Interviewer: The target is a DUF6881 domain-containing protein from Chitinophaga, possibly just one domain of it.

Its sequence is: MRYLKVIWMHNFDDEPQFIYSEIGDDAYELRKVEIYKDRSFGVASQEFEFGGTALADQQIPDVDAIAGDAEFLPKEITRDEFEDVWSGCINYLAKKR

The starting design, a 79-residue minibinder, is: MKKKLKEFIKTNKEVKEAKKVMPKEVKEWLDRVVESQSLADLFYYAALIKEVVEDKEAKEIVLKAFNALIDYVKELKKQ

This is the structural model for those sequences.
Amino acid sequence: MRYLKVIWMHNFDDEPQFIYSEIGDDAYELRKVEIYKDRSFGVASQEFEFGGTALADQQIPDVDAIAGDAEFLPKEITRDEFEDVWSGCINYLAKKR
Amino acid sequence: MKKKLKEFIKTNKEVKEAKKVMPKEVKEWLDRVVESQSLADLFYYAALIKEVVEDKEAKEIVLKAFNALIDYVKELKKQ
């Protein structure tokens, strides 16, 4: 199990600034959070999607391969760092009921 | 934006050349790009092409096409 944070440097309003991924041992994405410039977000898992975000339907490239493009600043993160972001989004959605 | 992207893929010289040499898996990625229009996915596909396309000449041709797609999508988003 790997956890990845990608900072994506662009000026588009309709693309995420931060992409968080939980990645299985087979390199397929299991959970995803996309965070936009205006602090809106999307989330996805195998059972659930919100905000237009969907799991990748192919393997996630290695961190070094992602870093090969200058627009991306990928970093491996801990499970706890990912869970903080994920639970923050899920708790926000639960409160909006 | 779907119409413009479909037309670009059909008519762009570099994409047409790449279709002749790209693996079936990469052709499937191209189809998904039209539906999702995700710029992040295009970058990830380009990164994966470096790993999954073994033939050096084919890799160069296919990467050139995906870079052209990235540039085109960026142009569309500026409008």

What is the site like?

Designer: The target offers hydrophobic side chains, including Trp8, Phe12, Pro61, Ile66 and Phe72, bordered by acidic loop residues such as Asp14, Glu15, Asp57, Asp62 and Glu71. The binder faces them mainly with its fourth helix, helped by its third and fifth. All structures and binding changes here are computer predictions, not laboratory measurements.

Interviewer: Each trial edits the incumbent, the best design so far. The first swaps the binder's glutamate 51 to lysine and lysine 77 to glutamine. What happens?

Designer: Predicted affinity decreases, and no reliable pose emerges. Glu51, on helix four, sits near the target's like-charged Asp62, so removing it looks helpful. But Lys77, on helix five, forms salt bridges with the target's Asp14 and Glu15. Losing those may outweigh any benefit, though the swaps cannot be separated.

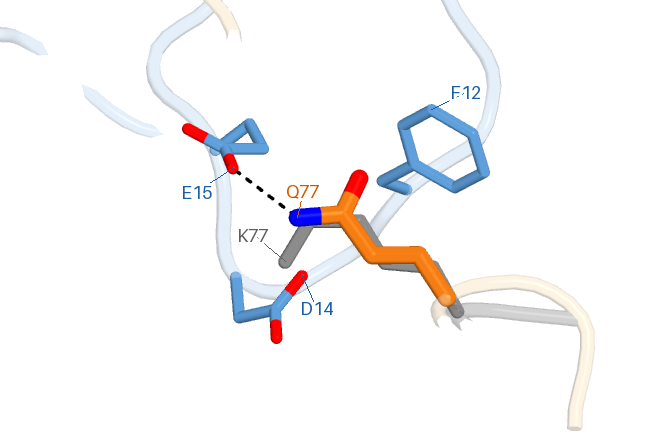
Lysine 77 to glutamine, with the old side chain gray, the new one orange, and the target's Phe12, Asp14 and Glu15 blue. Each close-up shows one of several predicted models, with close polar atoms joined by dashes; only those that persist from model to model count as bonds in the text.

Interviewer: What about phenylalanine 43 to methionine, on helix four?

Designer: Predicted affinity increases, making this the incumbent. Phe43 lies against the target's Trp8, Asp69, Glu71 and Phe72; methionine keeps all but Asp69. A flexible hydrophobic chain may fit between those aromatics better than a rigid ring.

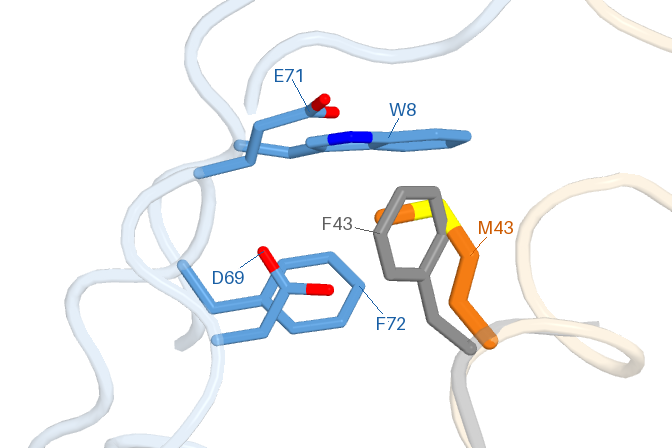
Phenylalanine 43 to methionine, beside the target's Trp8, Asp69, Glu71 and Phe72.

Interviewer: On the same helix, leucine 39 to tyrosine with leucine 48 to alanine?

Designer: That brings a large decrease in predicted affinity, with no trustworthy pose. In the incumbent, Leu39 rests on the target's Trp8 and Phe12, and Leu48 on its Gln58 and Pro61. Tyrosine may crowd one patch while alanine underfills the other.

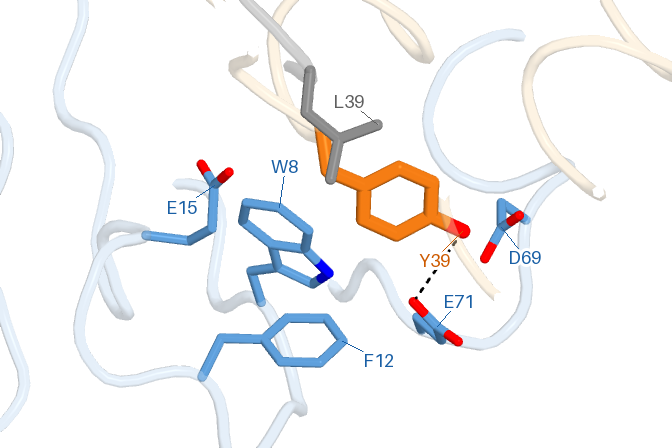
Leucine 39 to tyrosine, near the target's Trp8 and Phe12.

Interviewer: Suppose it is leucine 39 to glutamate and leucine 48 to aspartate.

Designer: Predicted affinity again decreases sharply, and the placement is uncertain. Both hydrophobic contacts are handed to carboxylates, which are costly to bury and probably unwelcome on an already acidic surface.

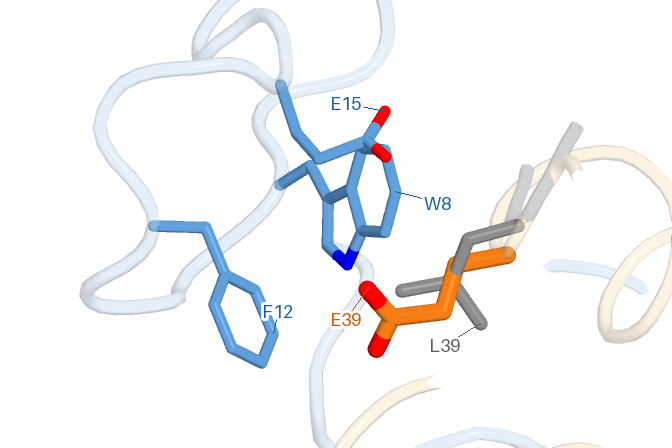
Leucine 39 to glutamate, overlaid on the earlier pose by the target's Trp8, Phe12 and Glu15.

Interviewer: And leucine 39 to alanine with methionine 43 to alanine?

Designer: The decrease in predicted affinity is large, with no dependable pose. These residues, a helical turn apart, both cover the target's Trp8. Two methyl groups probably leave too little to pack against it and the neighbouring phenylalanines.

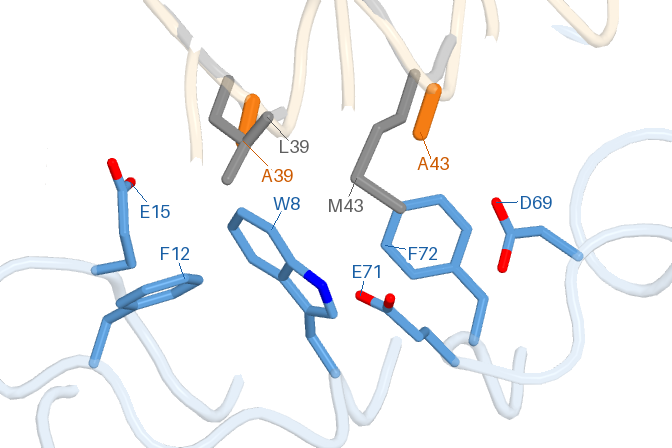
Leucine 39 and methionine 43 to alanine, overlaid on the earlier pose by the target's Trp8, Phe12 and Phe72.

Interviewer: How does leucine 39 to histidine fare with tyrosine 45 to serine?

Designer: Predicted affinity decreases greatly, and the binder has no clear placement. Histidine brings a polar ring to leucine's aromatic patch, while serine may not reach the target's Gln58, which Tyr45 on helix four touches and hydrogen-bonds to. Either could be responsible.

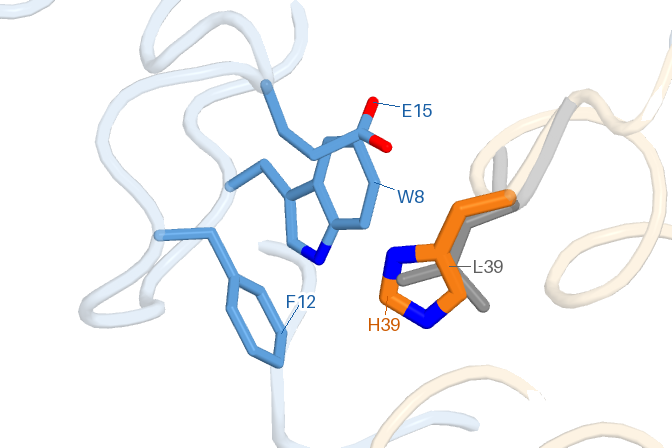
Leucine 39 to histidine, overlaid on the earlier pose by the target's Trp8 and Phe12.

Interviewer: Next, on helix four, alanine 40 to glutamine and glutamate 51 to glutamine.

Designer: Predicted affinity increases, and both are carried forward. Ala40 touches only the target's Trp8; Gln40 also reaches Ile19 and hydrogen-bonds to the target's Lys32 and Glu34. Gln51 sheds the charge facing Asp62, bonds to that residue's backbone, and packs against it, Pro61 and Ala65. Neutral amides seem to suit both spots, though this trial cannot divide the credit.

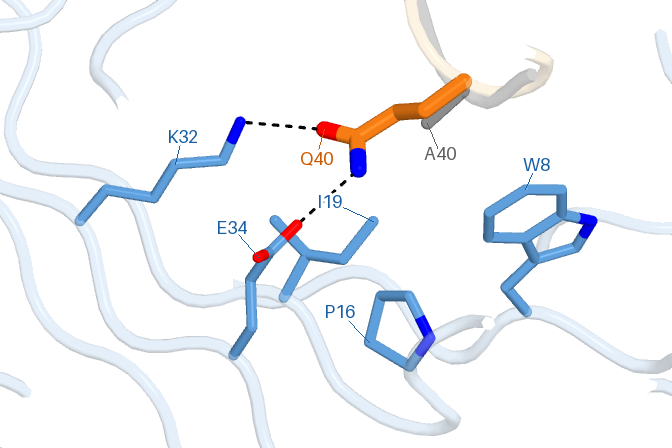
Alanine 40 to glutamine, among the target's Trp8, Ile19, Lys32 and Glu34.

Interviewer: What does glutamine 51 to glutamate do alone?

Designer: It decreases predicted affinity steeply, leaving no reliable pose. The shape barely changes, but glutamate loses the amide's hydrogen-bond donor and presumably repels the target's Asp62 again. So Gln51 matters in this incumbent.

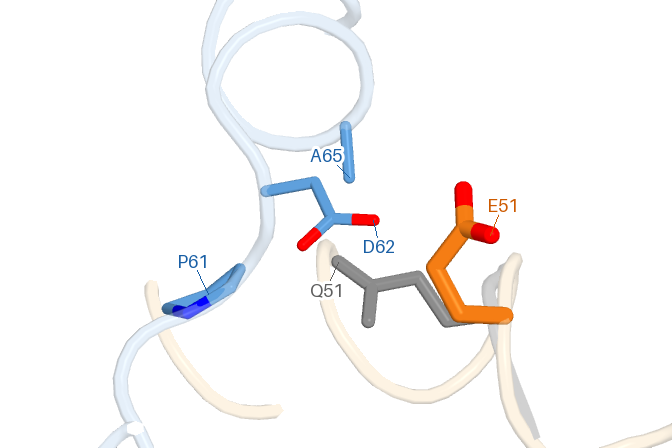
Glutamine 51 to glutamate, overlaid on the earlier pose by the target's Pro61, Asp62 and Ala65.

Interviewer: On helix five, lysine 74 to arginine and lysine 77 to arginine?

Designer: Predicted affinity decreases by a wide margin. The salt bridges survive, from position 74 to the target's Glu71 and from 77 to its Asp14 and Glu15. Arg74 does lose lysine's packing against the target's Phe12, but the contacts hardly explain so large a change.

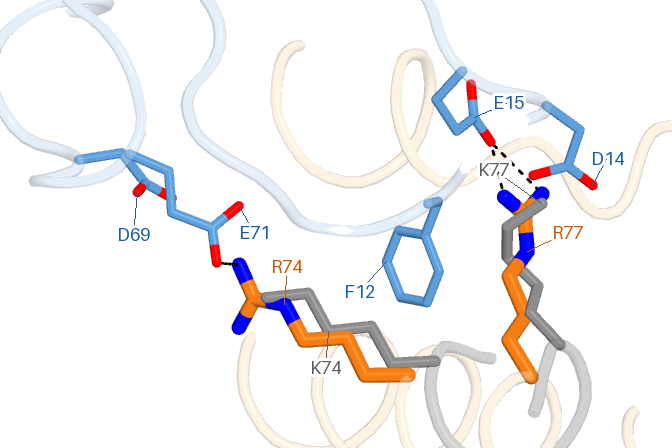
Lysines 74 and 77 to arginine, near the target's Phe12, Asp14, Glu15 and Glu71.

Interviewer: What about leucine 39 to methionine with lysine 74 to aspartate?

Designer: A large decrease in predicted affinity follows, without a credible pose. Aspartate puts a negative charge where lysine pairs with the target's Glu71, a plausible cause. Methionine stays hydrophobic beside Trp8 and Phe12, but its own effect is unknown.

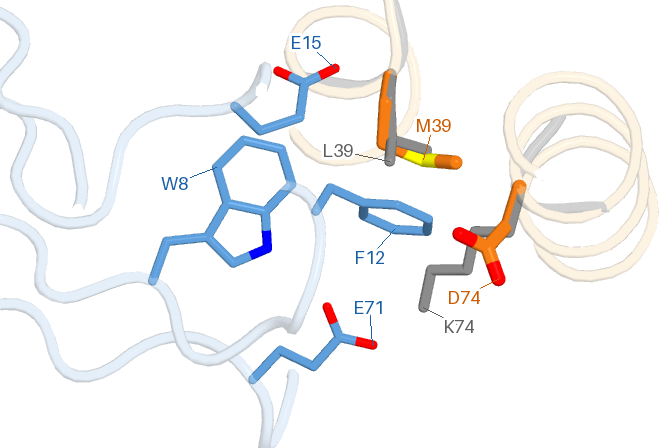
Leucine 39 to methionine and lysine 74 to aspartate, overlaid on the earlier pose by the target's Trp8, Phe12 and Glu71.

Interviewer: On the binder's third helix, arginine 32 to leucine?

Designer: Predicted affinity is essentially unchanged, so the incumbent stays. Arginine hydrogen-bonds to the target's Gln58 and Asp57 backbone, whereas leucine only grazes Asp57. Some other contacts go too, but the binder's Asp41 and Tyr45 gain hydrogen bonds to Gln58, perhaps compensating.

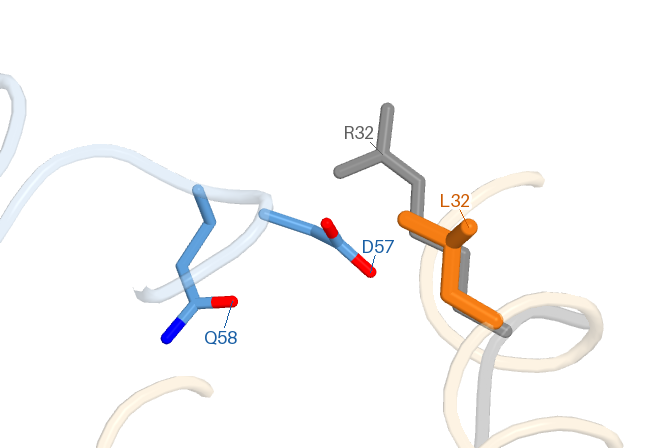
Arginine 32 to leucine, beside the target's Asp57 and Gln58.

Interviewer: And glutamine 40 to glutamate?

Designer: Predicted affinity decreases heavily, and the pose becomes uncertain. Glutamate might pair with the target's Lys32, but it cannot donate a hydrogen bond to Glu34 as glutamine can. Placing charge near that acid, against Trp8 and Ile19, probably costs more than it returns.

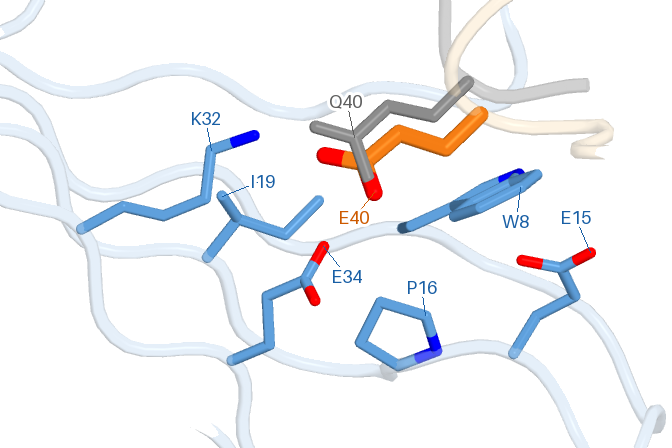
Glutamine 40 to glutamate, among the target's Trp8, Ile19, Lys32 and Glu34.

Interviewer: How about tyrosine 45 to glutamate?

Designer: Predicted affinity increases, giving a new incumbent. Tyrosine bonds to the target's Asp57 and lies against Gln58, while glutamate merely brushes Gln58. The binder's Asp41 gains a backbone hydrogen bond with Gln58, but several other contacts disappear. Removing the ring may let the helix settle differently; the contacts offer no clear explanation.

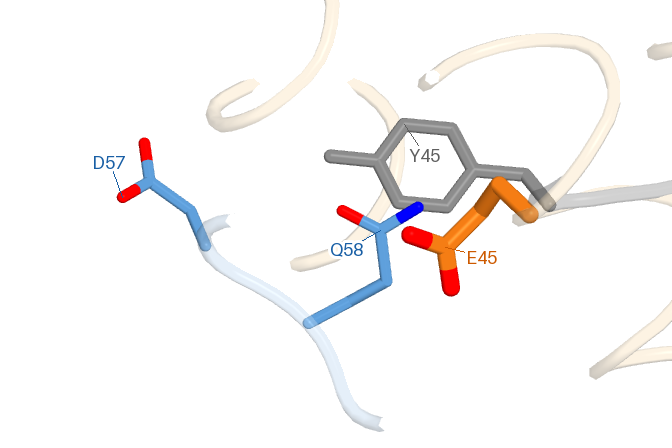
Tyrosine 45 to glutamate, beside the target's Asp57 and Gln58.

Interviewer: Then tryptophan 29 to serine, on helix three, with tyrosine 44 to phenylalanine, on helix four?

Designer: The pair decreases predicted affinity greatly, with no convincing pose. Trp29 has no consistent target contact in the incumbent, though it might support the binder's fold. Tyr44 nestles among the target's Ile60, Pro61, Ile66 and Phe72. Either swap could matter.

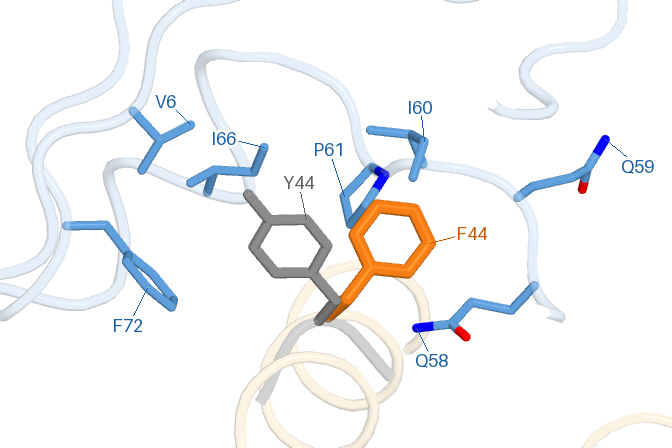
Tyrosine 44 to phenylalanine from the paired swap, overlaid on the earlier pose by the target's Ile60, Pro61, Ile66 and Phe72.

Interviewer: And tyrosine 44 to phenylalanine by itself?

Designer: Predicted affinity still decreases sharply, again without a reliable pose, so this swap suffices to account for the previous loss. Only the hydroxyl is removed. Tyr44 shows no hydrogen bond to the target, so its hydrophobic contacts leave the preference unexplained.

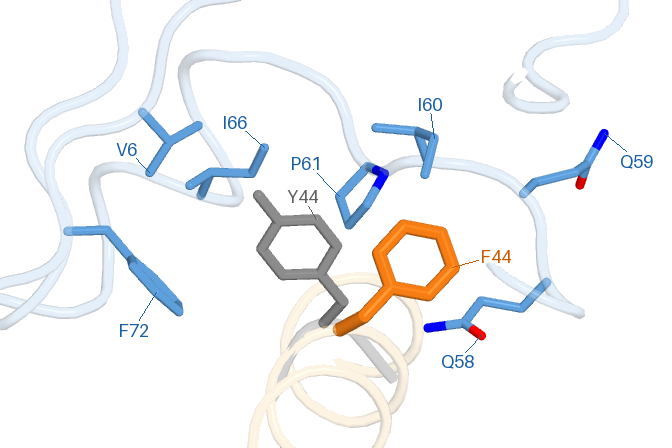
Tyrosine 44 to phenylalanine alone, overlaid on the earlier pose by the target's Ile60, Pro61, Ile66 and Phe72.

Interviewer: What comes of aspartate 41 to serine with leucine 48 to tryptophan, both on helix four?

Designer: An increase in predicted affinity, and both join the incumbent. Ser41 keeps the backbone hydrogen bond with the target's Gln58 while removing a negative charge. Leu48 touches the target's Gln58, Gln59 and Pro61; tryptophan spreads over Gln59, Ile60 and Pro61. The binder's Glu45 and Gln51 also gain hydrogen bonds, to Gln58 and Asp62 respectively. The broad ring may cover this loop better, but neither swap is isolated.

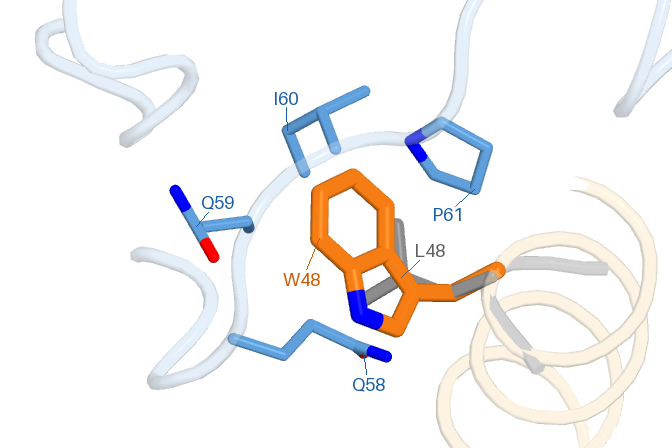
Leucine 48 to tryptophan, against the target's Gln58, Gln59, Ile60 and Pro61.

Interviewer: What about the binder's arginine 32 to lysine and serine 41 to leucine?

Designer: Predicted affinity decreases a great deal. Lysine loses arginine's packing on the target's Asp57 and Gln58. Leu41 keeps the backbone bond and adds packing on Ala56 and Gln58, but the binder's Ala47 leaves the target's Pro61 and Ala65, and Trp48 leaves Gln59. Since position 32 tolerates leucine in an earlier design, I suspect the bulk at 41 levers the helix away.

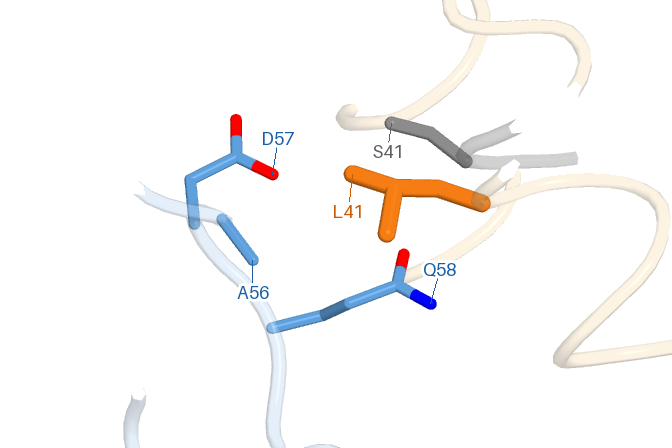
Serine 41 to leucine, beside the target's Ala56, Asp57 and Gln58.

Interviewer: And tryptophan 48 to tyrosine?

Designer: Predicted affinity holds about level, and tryptophan stays. Tyrosine still covers the target's Gln59 and Pro61, losing Ile60 but gaining a hydrogen bond to Gln59, apparently an even trade.

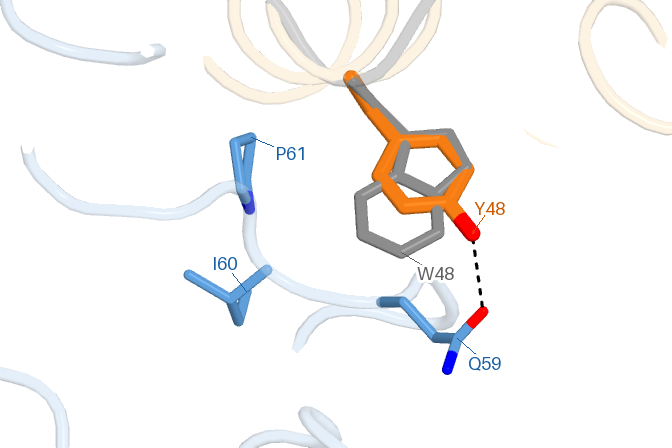
Tryptophan 48 to tyrosine, against the target's Gln59, Ile60 and Pro61.

Interviewer: Which design comes out best overall?

Designer: The one carrying Gln40, Ser41, Met43, Glu45, Trp48 and Gln51, all on helix four. Its predicted affinity is far above the starting design's, and its interface is modelled with confidence.

Its sequence is: MKKKLKEFIKTNKEVKEAKKVMPKEVKEWLDRVVESQSLQSLMYEAAWIKQVVEDKEAKEIVLKAFNALIDYVKELKKQ

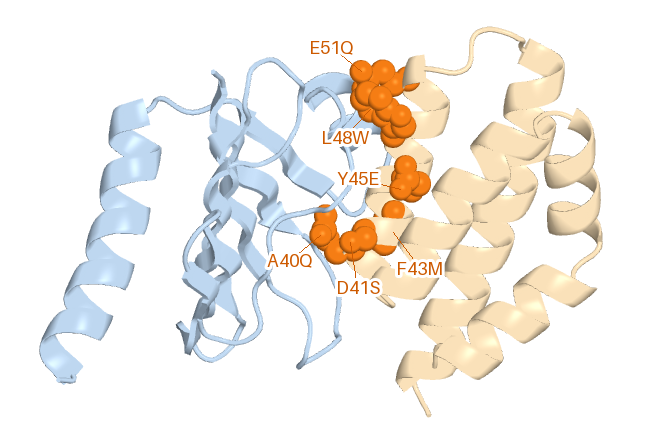
The final complex, with the target pale blue, the binder pale orange, and side chains that differ from the start as orange spheres.

Interviewer: So what does this target want from a binder?

Designer: The predictions favor a hydrophobic face on helix four: Leu39 and Met43 over the target's Trp8, tyrosine specifically at 44 against Ile60, Pro61, Ile66 and Phe72, and tryptophan or tyrosine at 48 along Gln59 and Pro61. Around that, they favor neutral glutamines at 40 and 51, a small residue at 41, glutamate over tyrosine at 45, and lysines at 74 and 77 facing the target's Glu71, Asp14 and Glu15. The evidence for 39, 41, 74 and 77 comes only from paired swaps.

They disfavor negative charge at 40 or 51, and probably also charging or shrinking the hydrophobic face. Even conservative swaps need checking here, since phenylalanine at 44 and the arginine pair on helix five both sharply decrease predicted affinity.